# Shaping a minibinder against a Chloroflexota N-acetyltransferase

The target is an N-acetyltransferase from Chloroflexota: MEEAGYFIRLAEPGDIELLKKSVKSTLASPEGKGSKKKFEDAIARNELLILERRDPRLPEPKVEAFIEWYTRVDGSVTIRDAGSIGDEFKPGAIKRLVRELIHLTRPTSVTVKVRADQTQWREVFEDLAGFEFTGQEYSRPHWRLIYVWTPEAERRATRRAQPRPAAGRGERRRPR

The starting minibinder has 63 residues: MSKYIYPFYINLPEKGEYALVFERNGQLYLRDRDGKETPISPDDPLVKDRIEFNSKENEELLR

A model of the two together, with the target as the first chain:
């Protein structure tokens, strides 16, 4: 029985027109003023992933979301942008892309900066195991919250989520 | 379940390139940057953890 599925692939130059046309609001540019040069540069560096839904009942795959990053010489990764295709915010697709990025690049850390006024984006990174708020910075005219993922932070988050009869007395929930 | 696991990319950091892991006729292959396809076992350390990860993640996304 053939069923719909999700696939993640590296973006290609042919994806640029779709990304420019169909992505209205992104992590880095909630008002939709993205630059096409950034897509070209990221694709040339193999630092843009696309998540698409493939349904055998449909003639073409449907591109759902993207993530763009930059890898520094020390192995740390910065998420430079991410977004859903179309008008609907798709946090599940975005979270899947972030986890794929981590598994693909095996980074020493991942840093992302989220505008303080973007609640839906803040929730994405607050929900992902291993991302921790570490501070904020002003980038005129916006404050941005800085979240950093590390392997150690993910291990800590996984331990807190596990039910343990003897250890459960110390369990606490962080404010969101 | 093997559906929705393949294909996927892996990073080959010693070569500075990504490779595609895919299944054809029940056999797993690794396709490098030059298009060379090499058989690989699903238990190979290059792919084993990614296979388990992709299976879980793709099933969760479909729910």
């Amino acid at each position: 029985m053939e069923e719909a599925g999700y696939f993640i692939r590296l973006a290609e130059p042919g994806d640029i027109e779709l990304l420019k046309k169909s992505v209205k609001s992104t992590l880095a540019s909630p008002e939709g003023k993205g630059s096409k040069k950034k897509f070209e540069d990221a694709i040339a560096r193999n630092e843009l992933l696309i998540l698409e839904r493939r349904d055998p009942r449909l003639p073409e795959p449907k591109v759902e979301a993207f993530i763009e990053w930059y890898t520094r010489v020390d192995g740390s990764v910065t998420i430079r942008d991410a977004g859903s295709i179309g008008d609907e915010f798709k946090p599940g697709a975005i979270k899947r892309l972030v986890r794929e990025l981590i598994h693909l690049t095996r980074p020493t850390s991942v840093t992302v900066k989220v505008r303080a006024d973007q609640t839906q984006w803040r929730e994405v990174f607050e929900d992902l195991a291993g991302f921790e708020f570490t501070g904020q910075e002003y980038s005129r005219p916006h404050w941005r919250l800085i979240y950093v993922w590390t392997p150690e932070a993910e291990r800590r988050a996984t331990r807190r989520a596990q039910p343990r009869p003897a250890a459960g007395r110390g369990e606490r929930r962080r404010p969101r | 379940m093997s559906k929705y696991i393949y294909p996927f990319y892996i990073n080959l950091p010693e070569k500075g390139e990504y490779a595609l892991v895919f299944e054809r006729n029940g056999q797993l292959y690794l396709r490098d940057r030059d298009g060379k396809e090499t058989p690989i076992s699903p238990d190979d350390p290059l792919v084993k953890d990614r296979i388990e990860f992709n299976s879980k993640e793709n099933e969760e996304l479909l729910r």

The site combines a target helix bearing Arg96, Arg99, Glu100, His103 and Leu104 with a strand running from Gly5 to Leu10 and nearby loops. All structures and binding outcomes here are computed, not measured. Each candidate edits the binder's best version so far, called the baseline.

## The binder's N-terminal region and helix

Does Y4K, in a binder loop, make binding more or less avid?

Result: More avid, by prediction. Binder Tyr4 hydrogen-bonds to target Glu3 and lies against Ala4 and Gly5, whereas lysine only grazes target Met1. The gain may arise elsewhere: binder Arg50 now hydrogen-bonds to target His103, and binder Phe53 meets target Glu100. Y4K is kept.

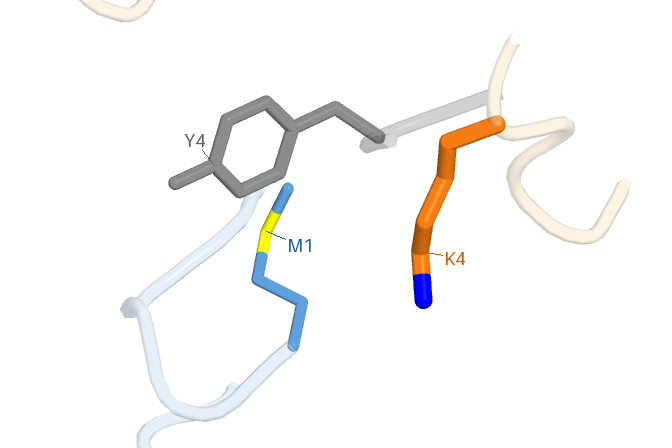
Y4K near target Met1, with the old binder laid onto the new pose, the old side chain gray, the new orange and the target blue. In every panel, a dashed line is a polar contact in that particular model; the text counts only contacts that most of the models share.

Does the binder do better with F53Y+L61E, in its helix and the following loop?

Result: No, it is predicted to bind far worse. No reliable pose emerges. In the baseline, Phe53 rests on target Arg99, Glu100 and His103, and binder Leu61 on target Tyr6, Leu51, Gly92 and Arg96. Both edits add polarity to packed surfaces, so either could be responsible.

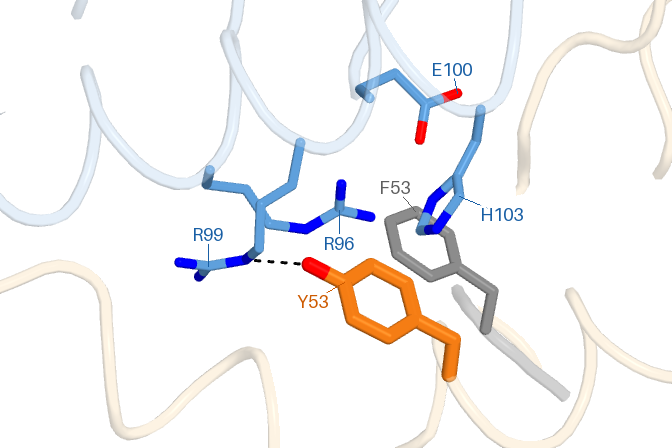
F53Y with target Arg96, Arg99, Glu100 and His103.

Is K4N+N11Q, in the loop and first strand, better, worse or the same as the baseline?

Result: Better in the model. Binder residue 4 shifts its faint contact from target Met1 to Glu2, while binder Gln11 brushes target Thr105 as well as Leu104. Binder Tyr6 and Leu62 also settle against target Gly5. Neither edit can be credited alone, and both carry forward.

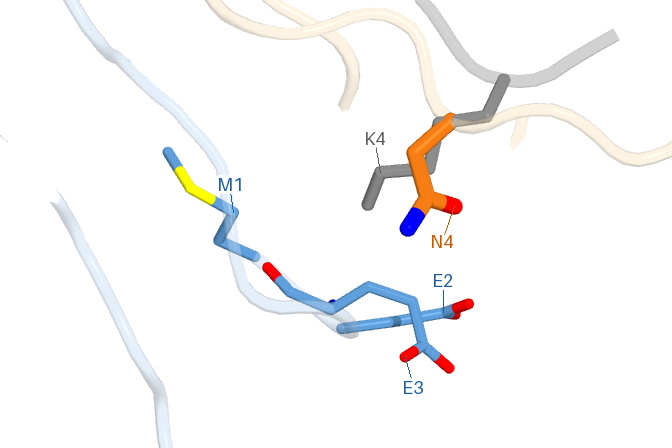
K4N with target Met1, Glu2 and Glu3.

Does R50L, in the helix, bind more or less avidly?

Result: Far less avidly, as computed. Binder Arg50 forms a salt bridge with target Glu100, hydrogen-bonds to His103 and leans on His103 and Leu104. Leucine cannot supply the polar interactions, which may be why this candidate has no dependable pose.

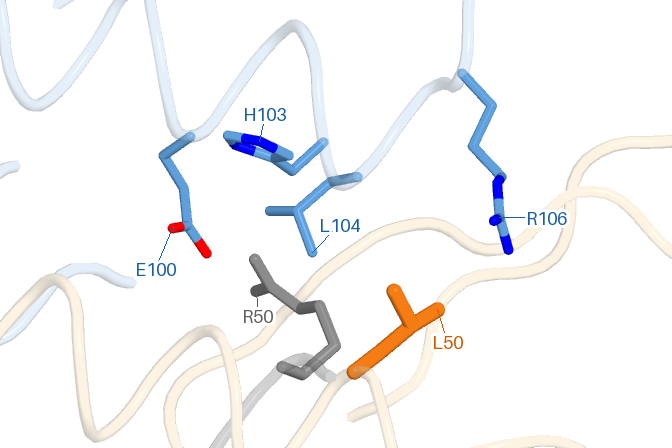
R50L with target Glu100, His103, Leu104 and Arg106.

Does N58D, farther along the helix, improve binding?

Result: No, predicted binding is far worse. Binder Asn58 hydrogen-bonds to the backbone of target Tyr6, and with aspartate the binder's placement becomes uncertain. A charged side chain may suit that backbone poorly.

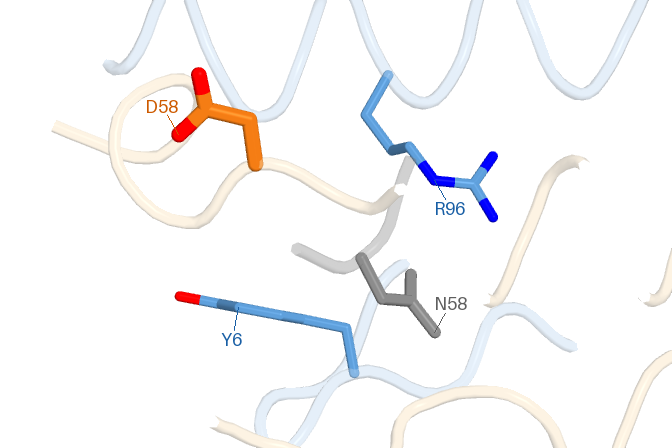
N58D laid onto the earlier pose, with target Tyr6 and Arg96.

## The binder's strands and helix

Is I10Y, in the first strand, better, worse or the same?

Result: About the same, by prediction. Either side chain only skims target Leu104. Hydrogen bonds appear from the binder's Gly16 backbone to target Asn46 and from binder Asp49 to target His103, perhaps offsetting losses that include binder Asn58's bond. Ile10 stays.

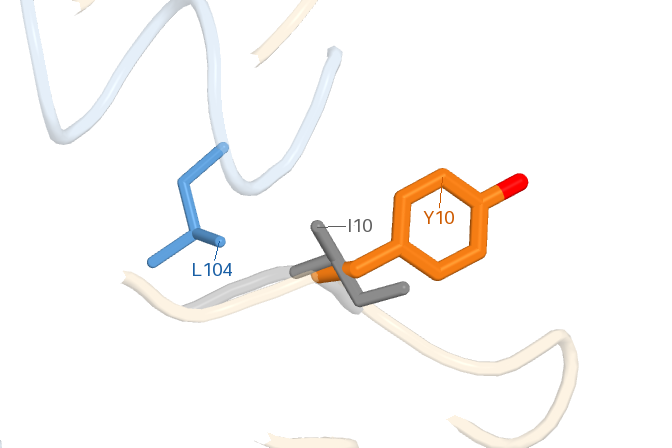
I10Y with target Leu104.

Does F53Y alone bind more or less avidly?

Result: Far less avidly in the model. One added hydroxyl leaves the binder without a convincing pose. The ring's seat against target Arg99, Glu100 and His103 probably cannot accommodate it. This could account for the earlier paired result, though it does not clear L61E.

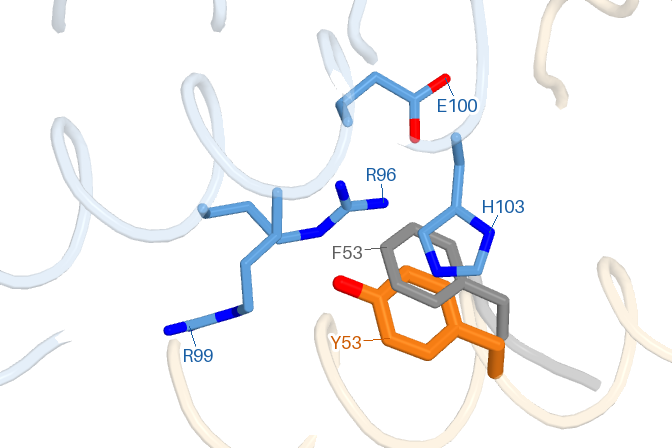
F53Y with target Arg96, Arg99, Glu100 and His103.

Does the neighbouring helix edit N54Y help?

Result: No, binding is predicted to worsen. The binder trades a hydrogen bond to target Arg96 for bonding and packing with Glu100. Its Tyr6, Asn58 and Leu61 lose contacts, suggesting that the large ring shifts the fit.

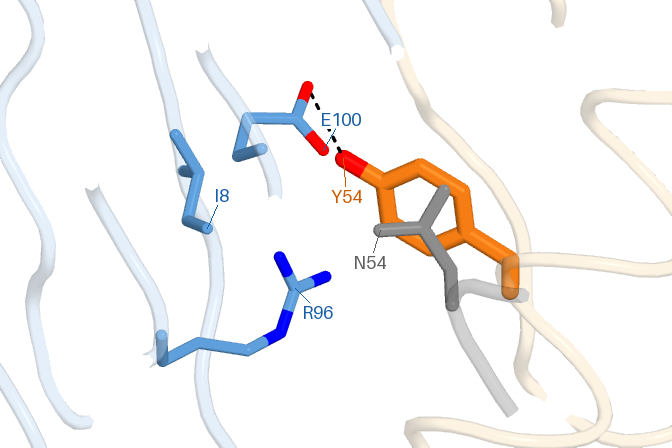
N54Y with target Ile8, Arg96 and Glu100.

How does Y9L, in the first strand, compare with the baseline?

Result: Better, as computed. Binder Tyr9 lies against target Arg9 and Leu10, while leucine meets Arg9 and Leu104. A compact nonpolar side chain may fit better between the target's strand and helix. Binder Asp49 gains a salt bridge to target Arg106, and binder Asn58 loses its hydrogen bond. Y9L joins the baseline.

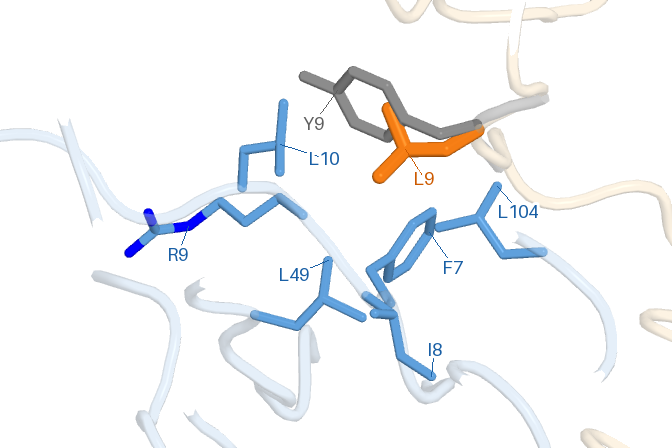
Y9L with target Phe7, Arg9, Leu10 and Leu104.

Does Y18E+L62D, in the second strand and C-terminal loop, bind more or less avidly?

Result: Far less avidly, by prediction. Binder Tyr18 covers target Leu10, Asn46 and Leu104, and binder Leu62 touches target Tyr6. With both made acidic, no trustworthy pose remains. Charge probably suits these largely nonpolar patches poorly, but the two effects cannot be separated.

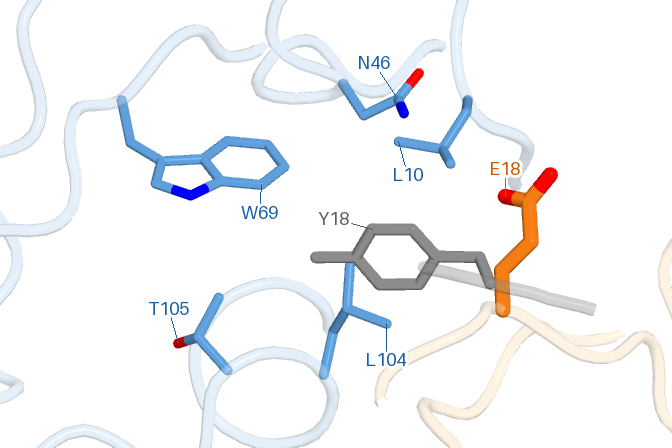
Y18E with target Leu10, Asn46, Trp69, Leu104 and Thr105.

## Helix against helix

Does the binder do better with N54H?

Result: Yes, better in the model. The hydrogen bond moves from target Arg96 to Glu100. Tyrosine also reaches Glu100, so that bond alone is not the explanation; histidine may make it with less crowding. N54H is kept.

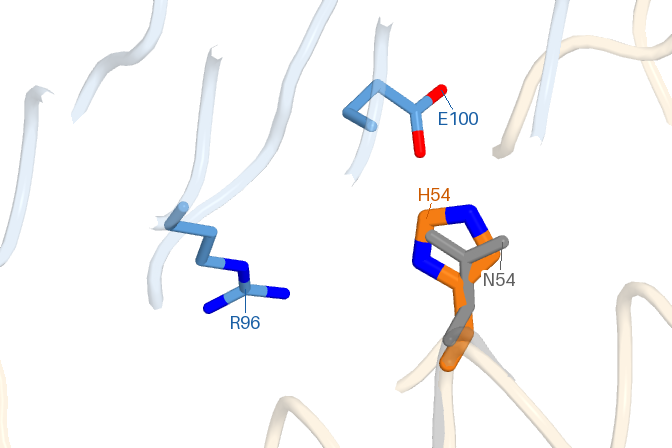
N54H with target Arg96 and Glu100.

Is D49E better, worse or the same?

Result: Far worse, as computed. In this baseline Asp49 only grazes target His103, as does the longer glutamate, while binder Tyr6 gains contact with target Gly5. The contacts do not explain the drop.

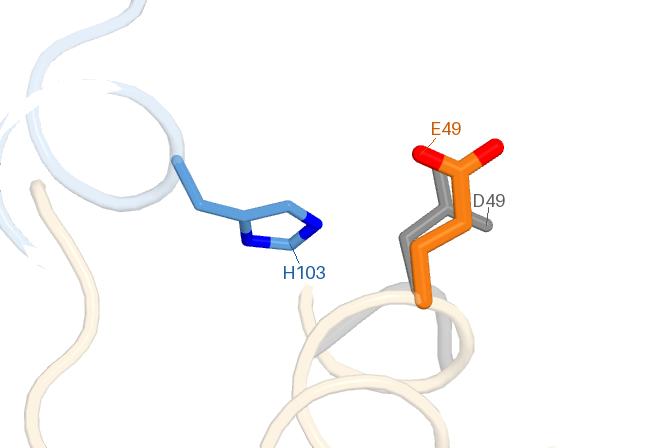
D49E with target His103.

Does P7K+R50N, in the N-terminal loop and helix, bind more or less avidly?

Result: Far less avidly, by prediction. Binder Pro7 sits against target Phe7, which lysine hardly reaches. Binder Asn50 retains a hydrogen bond to target His103 but loses arginine's packing and Glu100 salt bridge. Binder Leu9 also leaves target Leu104. This echoes R50L, although P7K may contribute.

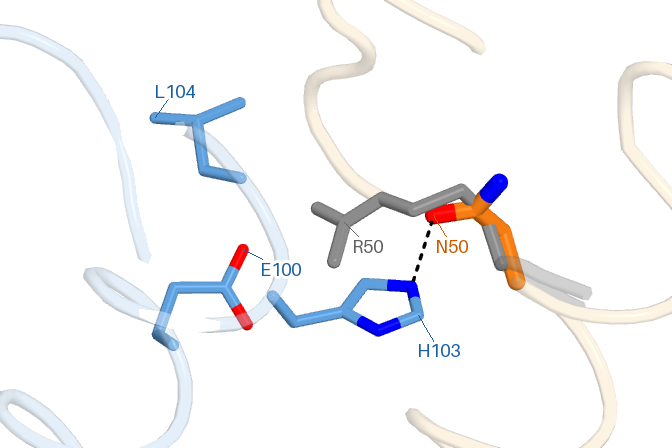
R50N with target Glu100, His103 and Leu104.

Does N58D improve the present baseline?

Result: No, predicted binding is about the same. Neither asparagine nor aspartate now holds a lasting target contact. The earlier penalty may reflect placing a charge against the backbone of target Tyr6, so an edit's effect can depend on the surrounding design. Binder Asn58 stays.

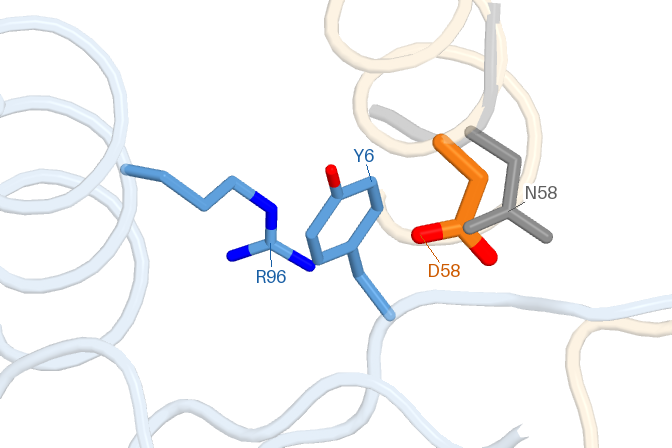
N58D with target Tyr6 and Arg96.

Is H54Y better, worse or the same?

Result: Worse in the model. Both rings hydrogen-bond to target Glu100, and tyrosine also presses against it. Tyrosine now trails both asparagine and histidine, which suggests it is too bulky here.

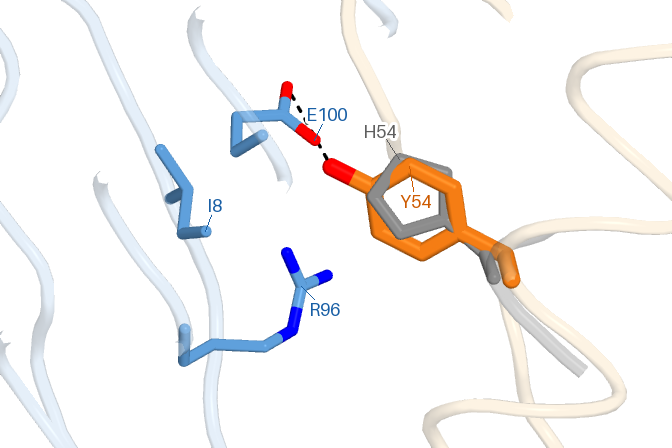
H54Y with target Ile8, Arg96 and Glu100.

Does R50E+E57F bind more or less avidly?

Result: Far less avidly, as computed. The binder cannot be placed reliably. Its Glu50 would put a like charge beside target Glu100, and its Phe57 cannot keep Glu57's salt bridge to target Arg99. Lost charge pairing is a likely cause, with each edit's share unknown.

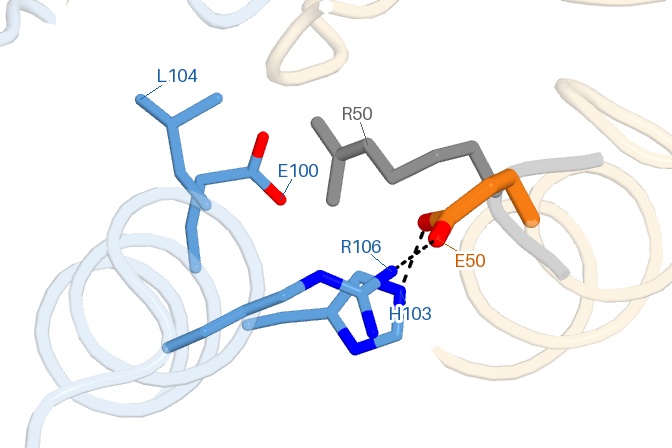
R50E with target Glu100, His103, Leu104 and Arg106.

## The binder loop near target Asn46

Does the binder do better with R33Q?

Result: No, about the same by prediction. Binder Arg33 has no persistent target partner, and glutamine merely brushes target Asn46, so little seems at stake. The edit is not kept.

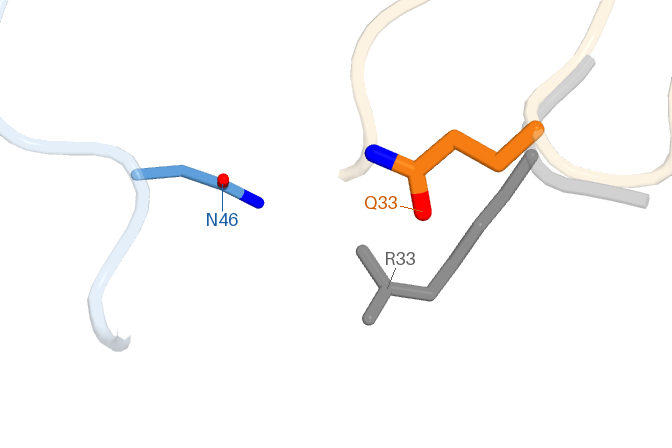
R33Q with target Asn46.

## The whole interface

The best design carries Y4N+Y9L+N11Q+N54H and is predicted to bind far better than the start, with a confidently modelled interface: MSKNIYPFLIQLPEKGEYALVFERNGQLYLRDRDGKETPISPDDPLVKDRIEFHSKENEELLR

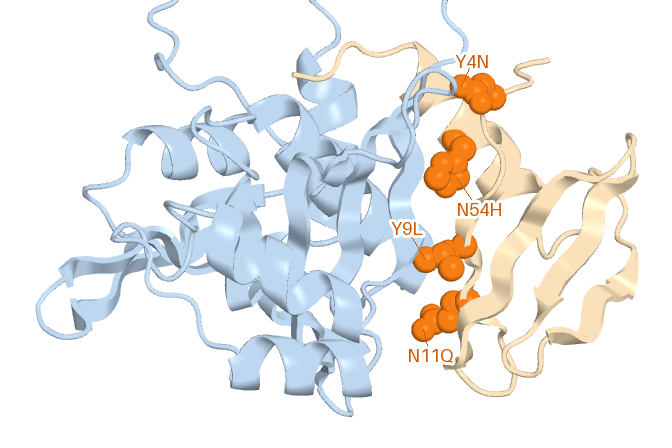
The final complex, with the target pale blue, the binder pale orange and side chains that differ from the start as orange spheres.

Against the target helix, the predictions favor arginine at binder position 50 for target Glu100 and His103, phenylalanine at 53, and a modestly sized hydrogen-bonding histidine at 54. Binder Glu57 pairs with target Arg99, though it is never edited alone.

Across target Arg9, Leu10 and Leu104, they favor leucine over tyrosine at binder position 9. Binder Tyr18, Pro7 and Leu62 add largely nonpolar packing against target Leu10, Phe7 and Tyr6 respectively, with their importance suggested only by paired edits.

On the binder, the predictions argue against replacing Arg50, putting tyrosine at 53 or 54, lengthening Asp49 to glutamate, or making 18 and 62 acidic together. They also disfavor aspartate at 58 when that position meets the target backbone.